A helical surface that mixes exposed hydrophobic side chains with hydroxyls, amides and charges poses an awkward problem: a binder has to cover the greasy parts without leaving the polar groups buried and unpaired. The BON domain of the Escherichia coli outer membrane lipoprotein DolP presented such a site to a nanobody. All structures here came from modelling, and the effects on binding were predicted from them, not measured.

Target sequence: NDTWITTKVRSQLLTSDLVKSSNVKVTTENGEVFLMGLVTEREAKAAADIASRVSGVKRVTTAFTFIK

Starting nanobody: QVQLVESGGGLVQAGGSLRLSCAASGLTSRILVMAWFRRAPGKEREFVAAIIFKGGITYYADSVKGRFTISRDHAKNTVSLQMNSLRPEDTAVYYCAAFAVVATGPDGGLEVEDYWGQGTRVTVSA

Predicted complex (target, then binder):
Amino acid sequence: NDTWITTKVRSQLLTSDLVKSSNVKVTTENGEVFLMGLVTEREAKAAADIASRVSGVKRVTTAFTFIK
Amino acid sequence: QVQLVESGGGLVQAGGSLRLSCAASGLTSRILVMAWFRRAPGKEREFVAAIIFKGGITYYADSVKGRFTISRDHAKNTVSLQMNSLRPEDTAVYYCAAFAVVATGPDGGLEVEDYWGQGTRVTVSA
């Protein structure tokens, strides 16, 4: 279920010290997670790694705009 | 690890209300999300509602928005699902789910797992 996947991904982002979750938008369609927002390259890599580890995720696609 | 027990199911007439509860035990401080799913006879289990513990962020299936409310009792390890304006199509076994950290890796990465309860039956008569 895509909503369950989105919820799990967001919960991990909120828990992580590596990325500010308010700067990351998460959507999921057919098990593919899309990550977007204004983040550093370091944060982008952390968010993608977090999302990829959530059960049910088939693929992670990022469309971040990098800052700093 | 985490054990989940649902309660509050029963028989109710259409238009009525029920409140489901899910009690969590075990390593509950590691729970990130609790949720409700349901399975009607002959159908696949579907998402109903979830609450992320940090920040209290909630999500709902479109079919229940405005009628169902998920909430957490911070003093107890329980979540509740208040179900109002019930319809016959809400008839299902309702399952509690949790998403929790089971380990921290050497790089600080979190290992996570889903947990499921055994379900509580809700029947809504016309």

Residues are numbered sequentially along each chain, not by an antibody scheme. Each mutant was made from, and compared with, the current lead, which was initially the starting nanobody.

F99G, in CDR3, left predicted affinity about the same. The phenylalanine had rested against target W4, K8 and Q12, whereas glycine only grazed W4. Other contacts shifted, with binder D114 now lying against W4 and binder V33 trading target T7 for S11, which may have offset the missing ring. The change was not kept.

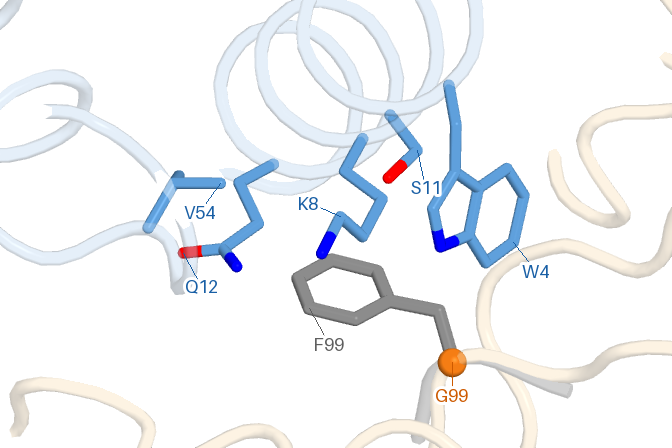
F99G is shown with target W4, K8, S11, Q12 and V54, with the old side chain in gray, the new residue in orange and target residues in blue. Dashes in these pictures mark polar contacts in a single prediction; the description keeps to bonds found in a majority of the models.

With V33N, in CDR1, computed binding went down sharply. Valine had touched target W4 and T7, but the asparagine mutant could not be placed reliably on the target. A polar amide was probably a poor substitute for hydrocarbon beside the tryptophan ring, and valine stayed.

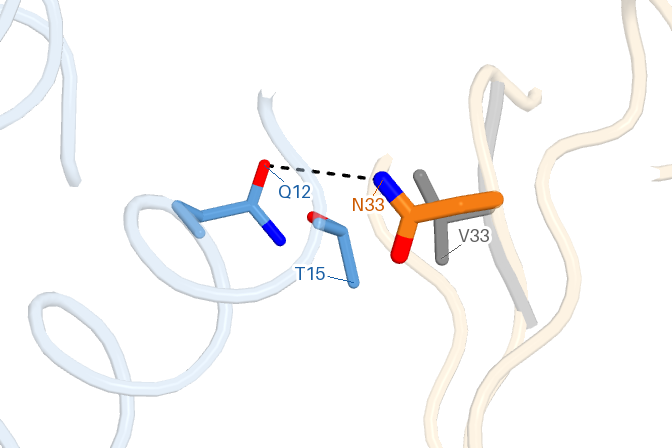
V33N is shown with target Q12 and T15, with the old binder laid onto the new pose.

The CDR2 change Y59K was expected neither to help nor to hurt. Tyrosine had lain against target T3 and T7, while lysine hydrogen-bonded to the backbone of target T62 in a different binding pose. The tie therefore said little about lysine at the original site, and the current lead stood.

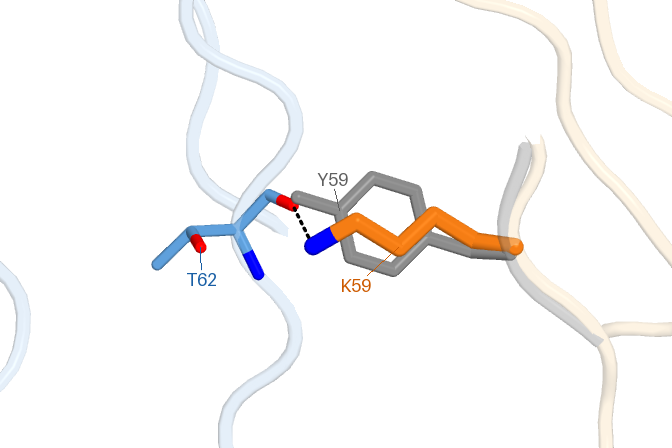
Y59K is shown with target T62, with the old binder superimposed on the new pose.

Pairing F99G with D114E in CDR3 gave lower predicted affinity and was not carried forward. Glycine again gave up the ring's packing. Glutamate preserved the aspartate's hydrogen bond to target W4 and salt bridge to K8 but no longer packed against K8, and binder D107 came close to the like-charged target D49. Since F99G alone had been neutral, the longer acid seemed to be the liability, at least alongside glycine.

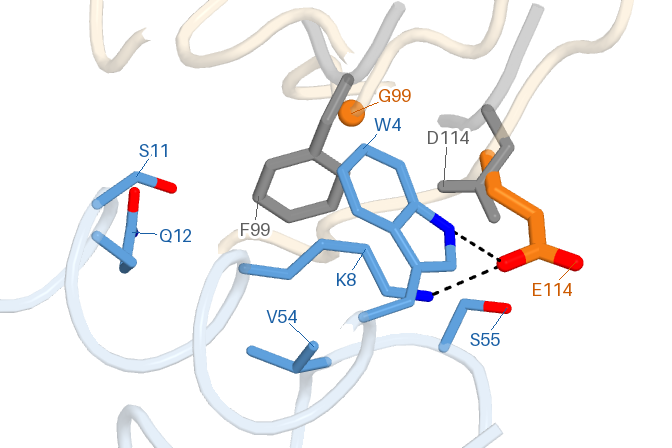
F99G and D114E are shown with target W4, K8, S11, Q12, V54 and S55.

Computed binding went up with G109Y, also in CDR3. Glycine had made no lasting contact, but tyrosine reached target L18, D49, I50 and R53 and hydrogen-bonded to D49. It plausibly suited this mixed patch by offering a ring to the aliphatic side chains and a hydroxyl to the carboxylate. This mutant became the current lead.

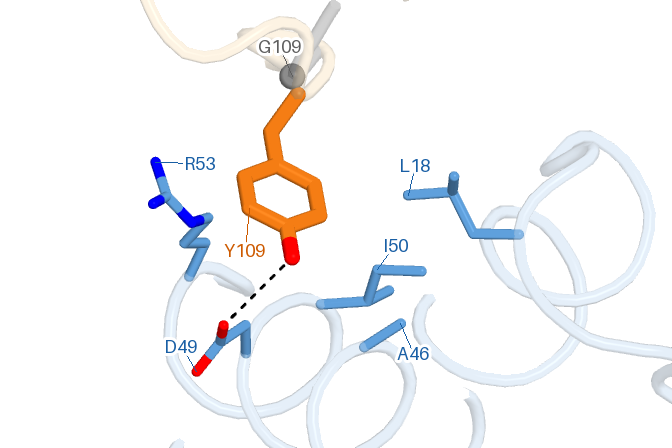
G109Y is shown with target L18, A46, D49, I50 and R53.

K54R, in CDR2, made little difference to predicted affinity and was not adopted. Arginine still leaned on target L14 but lacked the lysine's hydrogen bond to its backbone. Elsewhere, binder Y109 lost target L18 and D49, while the backbone of binder L110 gained a hydrogen bond to target Q12, so gains and losses may have cancelled.

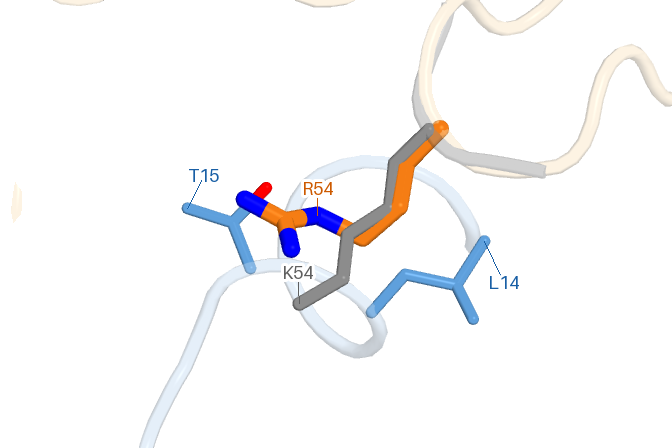
K54R is shown beside target L14 and T15.

Computed binding held steady with Y59N. In the current lead, the tyrosine touched target T7 and hydrogen-bonded to R10, whereas the shorter asparagine only brushed T3 and T7. Binder L32 picked up target S11, and the L110 backbone bond to target Q12 appeared again. The ring seemed dispensable here, although Y59 was retained.

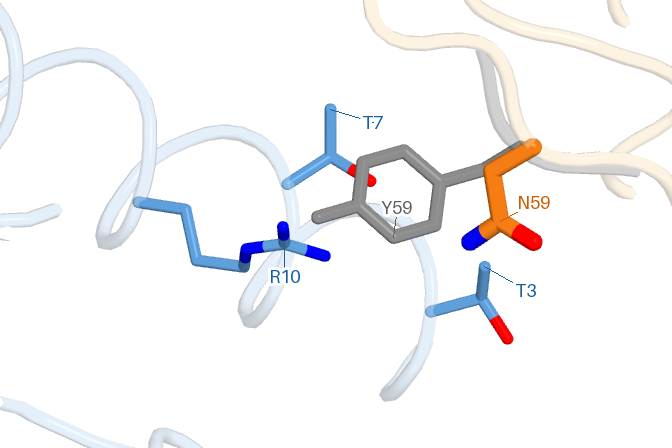
Y59N is shown with target T3, T7 and R10.

Together, L32Q in CDR1 and Y109R in CDR3 were expected to hurt badly, and both were dropped. Leucine had only skimmed target S11, Q12 and T15, while tyrosine had covered the patch around target I50. The mutant had no dependable pose. Losing the ring and bringing a positive charge near target R53 could explain this, but the glutamine's part could not be separated.

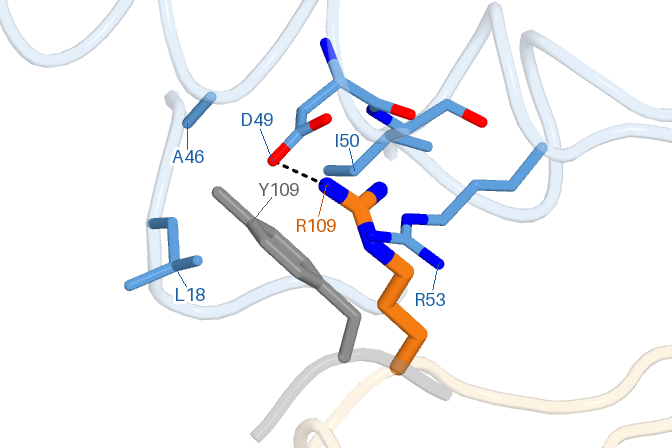
Y109R is shown with target L18, A46, D49, I50 and R53.

A97M, at the base of CDR3, left computed binding essentially level. Methionine pressed against target W4, which alanine had hardly reached, but binder F99 lost its packing on W4 and binder D114 its hydrogen bond to it. The larger side chain apparently exchanged old contacts for new, and alanine remained.

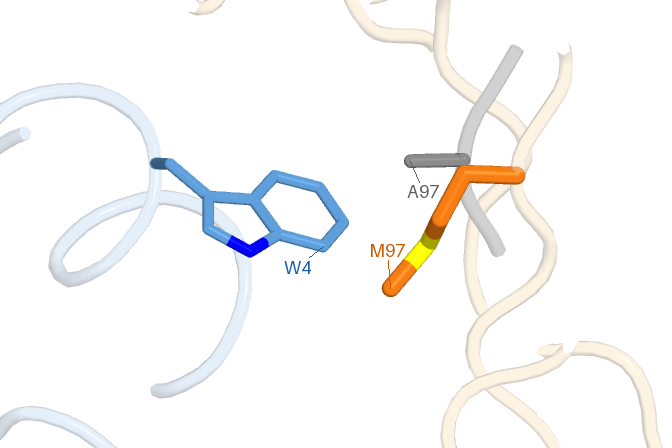
A97M is shown next to target W4.

Predicted affinity was higher with V33A. Alanine kept the valine's contact with target W4 and gave up T7, while binder A50 settled against both and binder L32 reached target S11. Binder F99 lost target Q12. Trimming the side chain may have let the surrounding surface sit closer to the helix. V33A joined G109Y in the current lead.

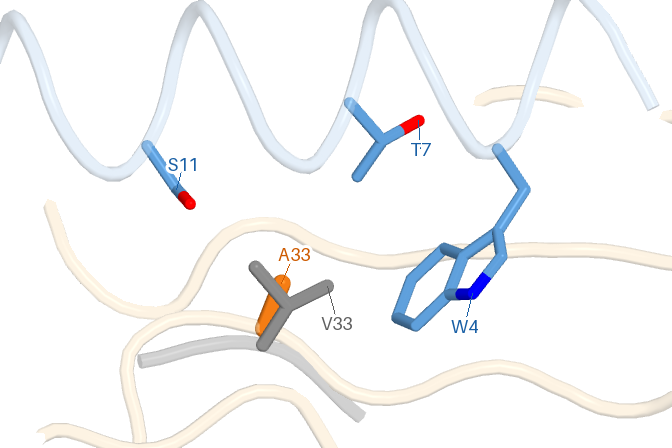
V33A is shown with target W4, T7 and S11.

At the same position, A33Y sent computed binding far down. Alanine had fitted against target W4, but with tyrosine no convincing pose emerged. Taken with the asparagine and valine results, this suggested a tight space best filled by a small nonpolar side chain. Alanine was kept.

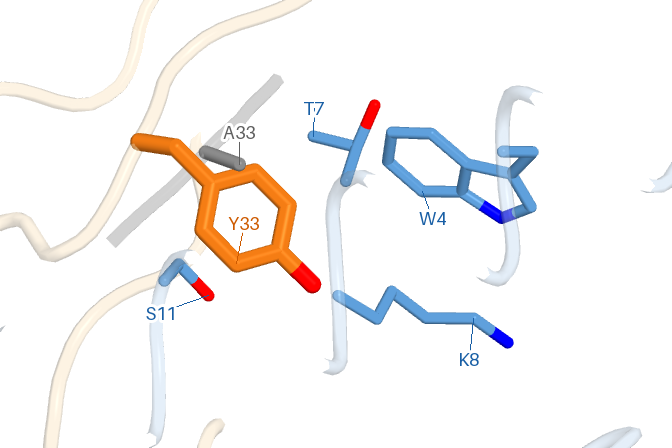
A33Y is shown with target W4, T7, K8 and S11.

The neighbouring CDR1 change M34W had no appreciable effect on predicted affinity and was left out. Methionine and tryptophan each made only glancing contact with target W4, though binder F99 gained target V54. This position usually points into a nanobody's core, which may be why the extra bulk did little at the interface.

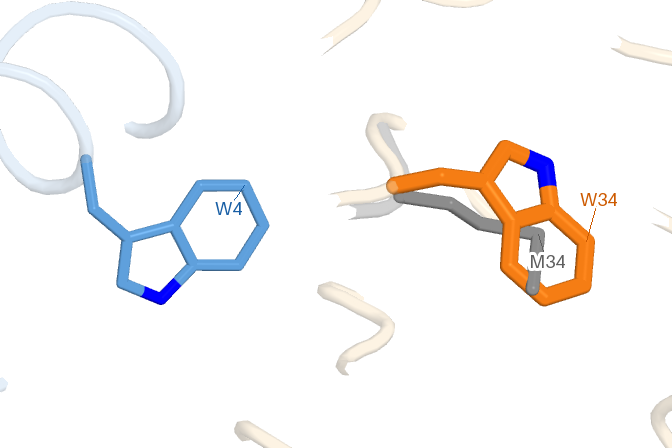
M34W is shown with target W4.

A mutant combining A50L in CDR2 with A98F in CDR3 had much lower predicted affinity and was set aside. Leucine kept the alanine's contact with target T7 but lost W4, and position 98 stayed at the fringe of W4. Binder F47, I52 and Y59 lost target N1, R10 and T3, respectively. Added bulk may have shifted the binding face, but either change could have been responsible.

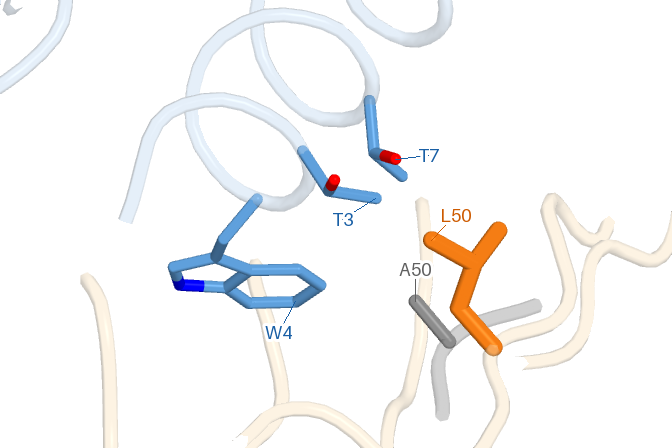
A50L is shown with target T3, W4 and T7.

F99H and V112T, made together in CDR3, were expected to help. Histidine preserved the phenylalanine's packing against target W4 and K8, threonine preserved the valine's against Q12, and each added a hydrogen bond to Q12. The backbone of binder L110 lost its own bond to that glutamine. Polar groups of roughly similar shape probably satisfied the amide better, though neither change was tried alone. Both entered the current lead.

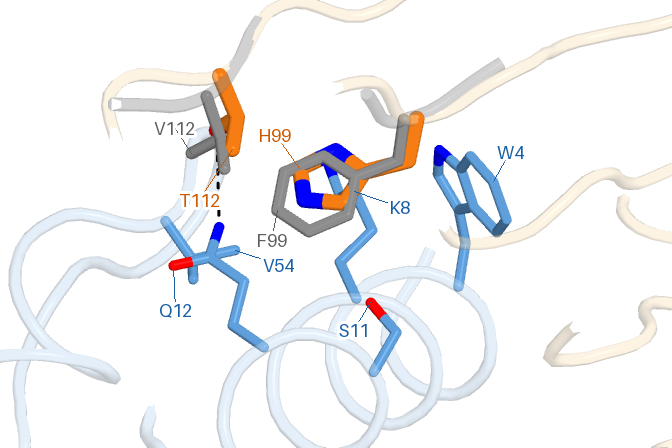
F99H and V112T are shown with target W4, K8, S11, Q12 and V54.

Computed binding went down steeply when Y59L was combined with A98W, so neither was kept. Leucine held on to target T3 but lost the tyrosine's contact with T7 and hydrogen bond to R10. Tryptophan, like alanine, scarcely met target W4, and binder A50 came away from W4. Because position 59 had tolerated other changes, bulk at 98 was the likelier cause, although no mutant isolated it.

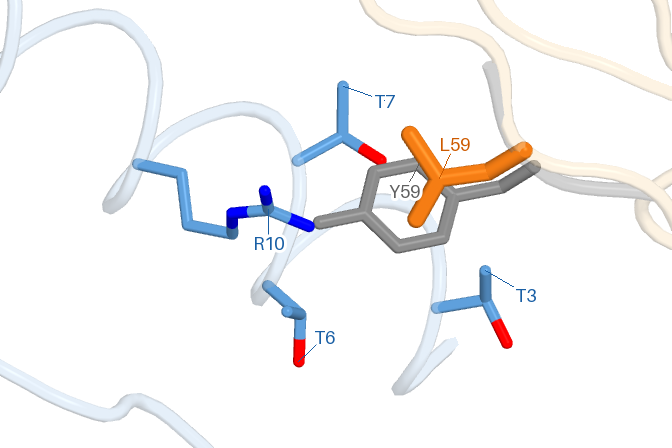
Y59L is shown with target T3, T6, T7 and R10.

H99L lowered predicted affinity. Leucine still covered target W4 and K8 but could not hydrogen-bond to Q12. Binder L32 also withdrew from target S11, Q12 and T15, and binder D107 approached the like charge of target D49. Hydrophobic contact alone seemed unable to replace the histidine, which stayed.

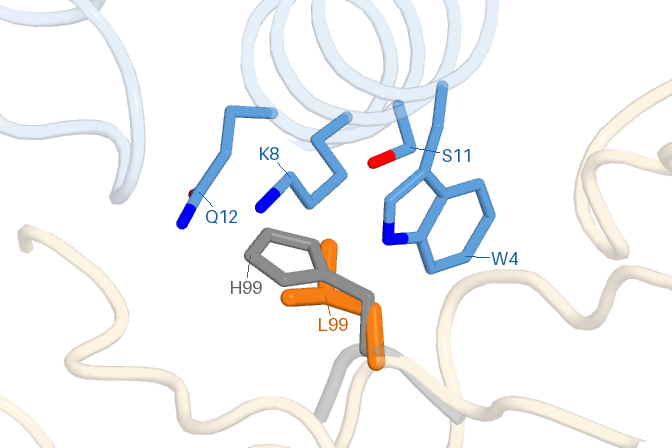
H99L is shown with target W4, K8, S11 and Q12.

D107W, in CDR3, was expected to hurt and was not taken forward. Aspartate had formed a salt bridge with target R53, whereas tryptophan merely grazed target L18, and binder Y109 lost its contact with R53 as well. The acid may have both paired with the arginine and held it against the tyrosine.

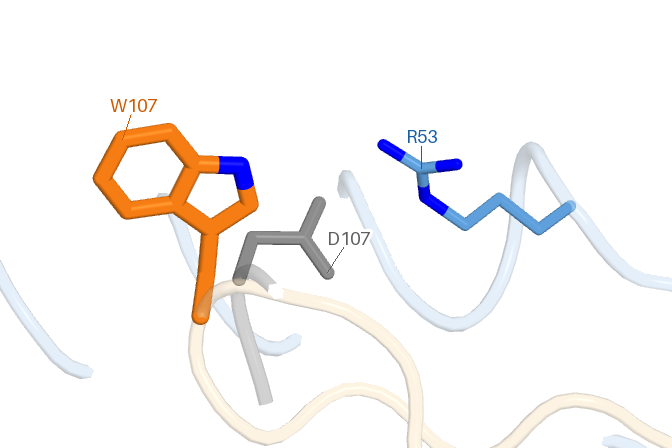
D107W is shown with target R53.

With H99R, computed binding went down. Arginine retained the histidine's packing against target W4 and K8 and its hydrogen bond to Q12, and added packing on Q12 and a bond to S11. These contacts did not explain the drop. Binder L32 lost target S11 and Q12, however, and binder I52 lost target L14, so the long side chain may have been accommodated at its neighbours' expense. The current lead was unchanged.

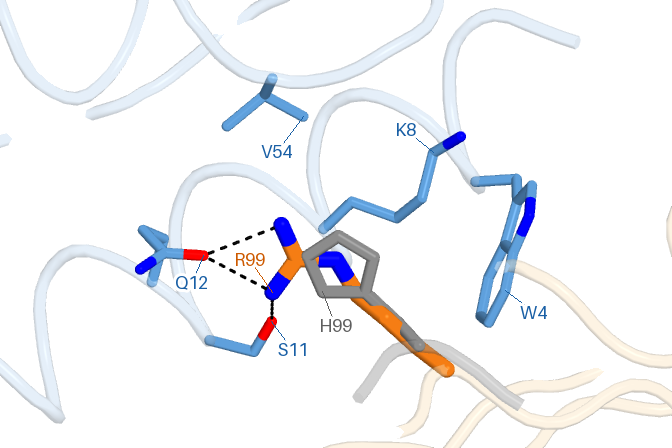
H99R is shown with target W4, K8, S11, Q12 and V54.

Predicted affinity was lower for A33V combined with K54V, and the pair was discarded. Valine at 33 regained target T7, but binder A50 lost target W4 and binder L32 lost target S11 and Q12. Valine at 54 touched target L14 without the lysine's hydrogen bond to its backbone. The result fitted the earlier preference for alanine at 33, though K54V may have contributed.

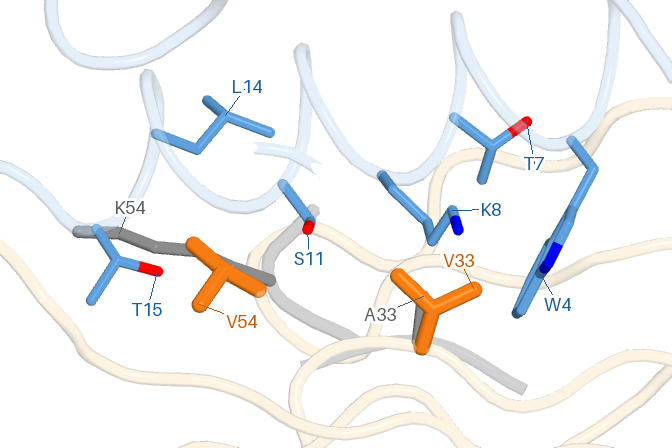
A33V and K54V are shown with target W4, T7, K8, S11, L14 and T15.

The best design overall carried V33A, F99H, G109Y and V112T. Its predicted affinity was far higher than that of the starting nanobody, and its interface was modelled with confidence.

Final sequence: QVQLVESGGGLVQAGGSLRLSCAASGLTSRILAMAWFRRAPGKEREFVAAIIFKGGITYYADSVKGRFTISRDHAKNTVSLQMNSLRPEDTAVYYCAAHAVVATGPDGYLETEDYWGQGTRVTVSA

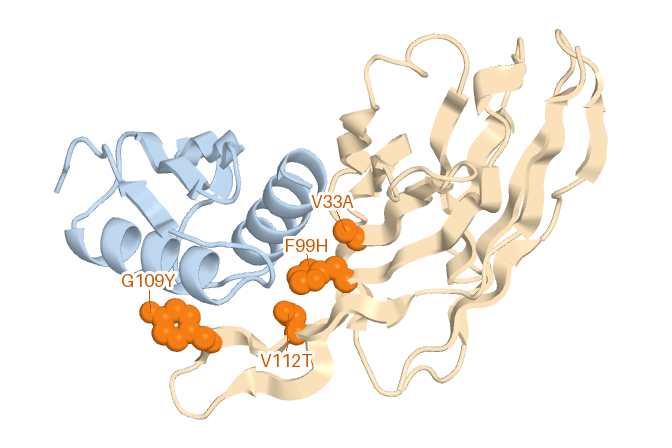
The whole final complex is shown with the target in pale blue, the binder in pale orange and the side chains that differ from the start as orange spheres.

The predictions favored a close, largely nonpolar fit around target W4, supplied by binder A33, A35 and A50 and the framework rings F37 and F47, with binder D114 hydrogen-bonding to W4 and pairing with target K8. Along the same helix, binder I52 and K54 covered target L14, and binder L32 met target S11, Q12 and T15. Binder positions 35, 37, 47 and 52 were never varied, so their roles rested on modelled contacts alone.

Around target Q12, the preferred side chains were compact ones that could both pack and hydrogen-bond, namely histidine at binder position 99 together with threonine at 112. The patch formed by target L18, D49, I50 and R53 favored tyrosine at binder position 109, supported by an acid at 107. Binder positions 54 and 59 were more forgiving, accepting arginine and asparagine, respectively.

The predictions argued against a polar or bulky residue at binder position 33, leucine or arginine at 99, and trading the acid at 107 for a large ring. On the weaker evidence of paired changes, they also disfavored aromatics at 98, leucine at 50, a longer acid at 114, and glutamine at 32 with arginine at 109.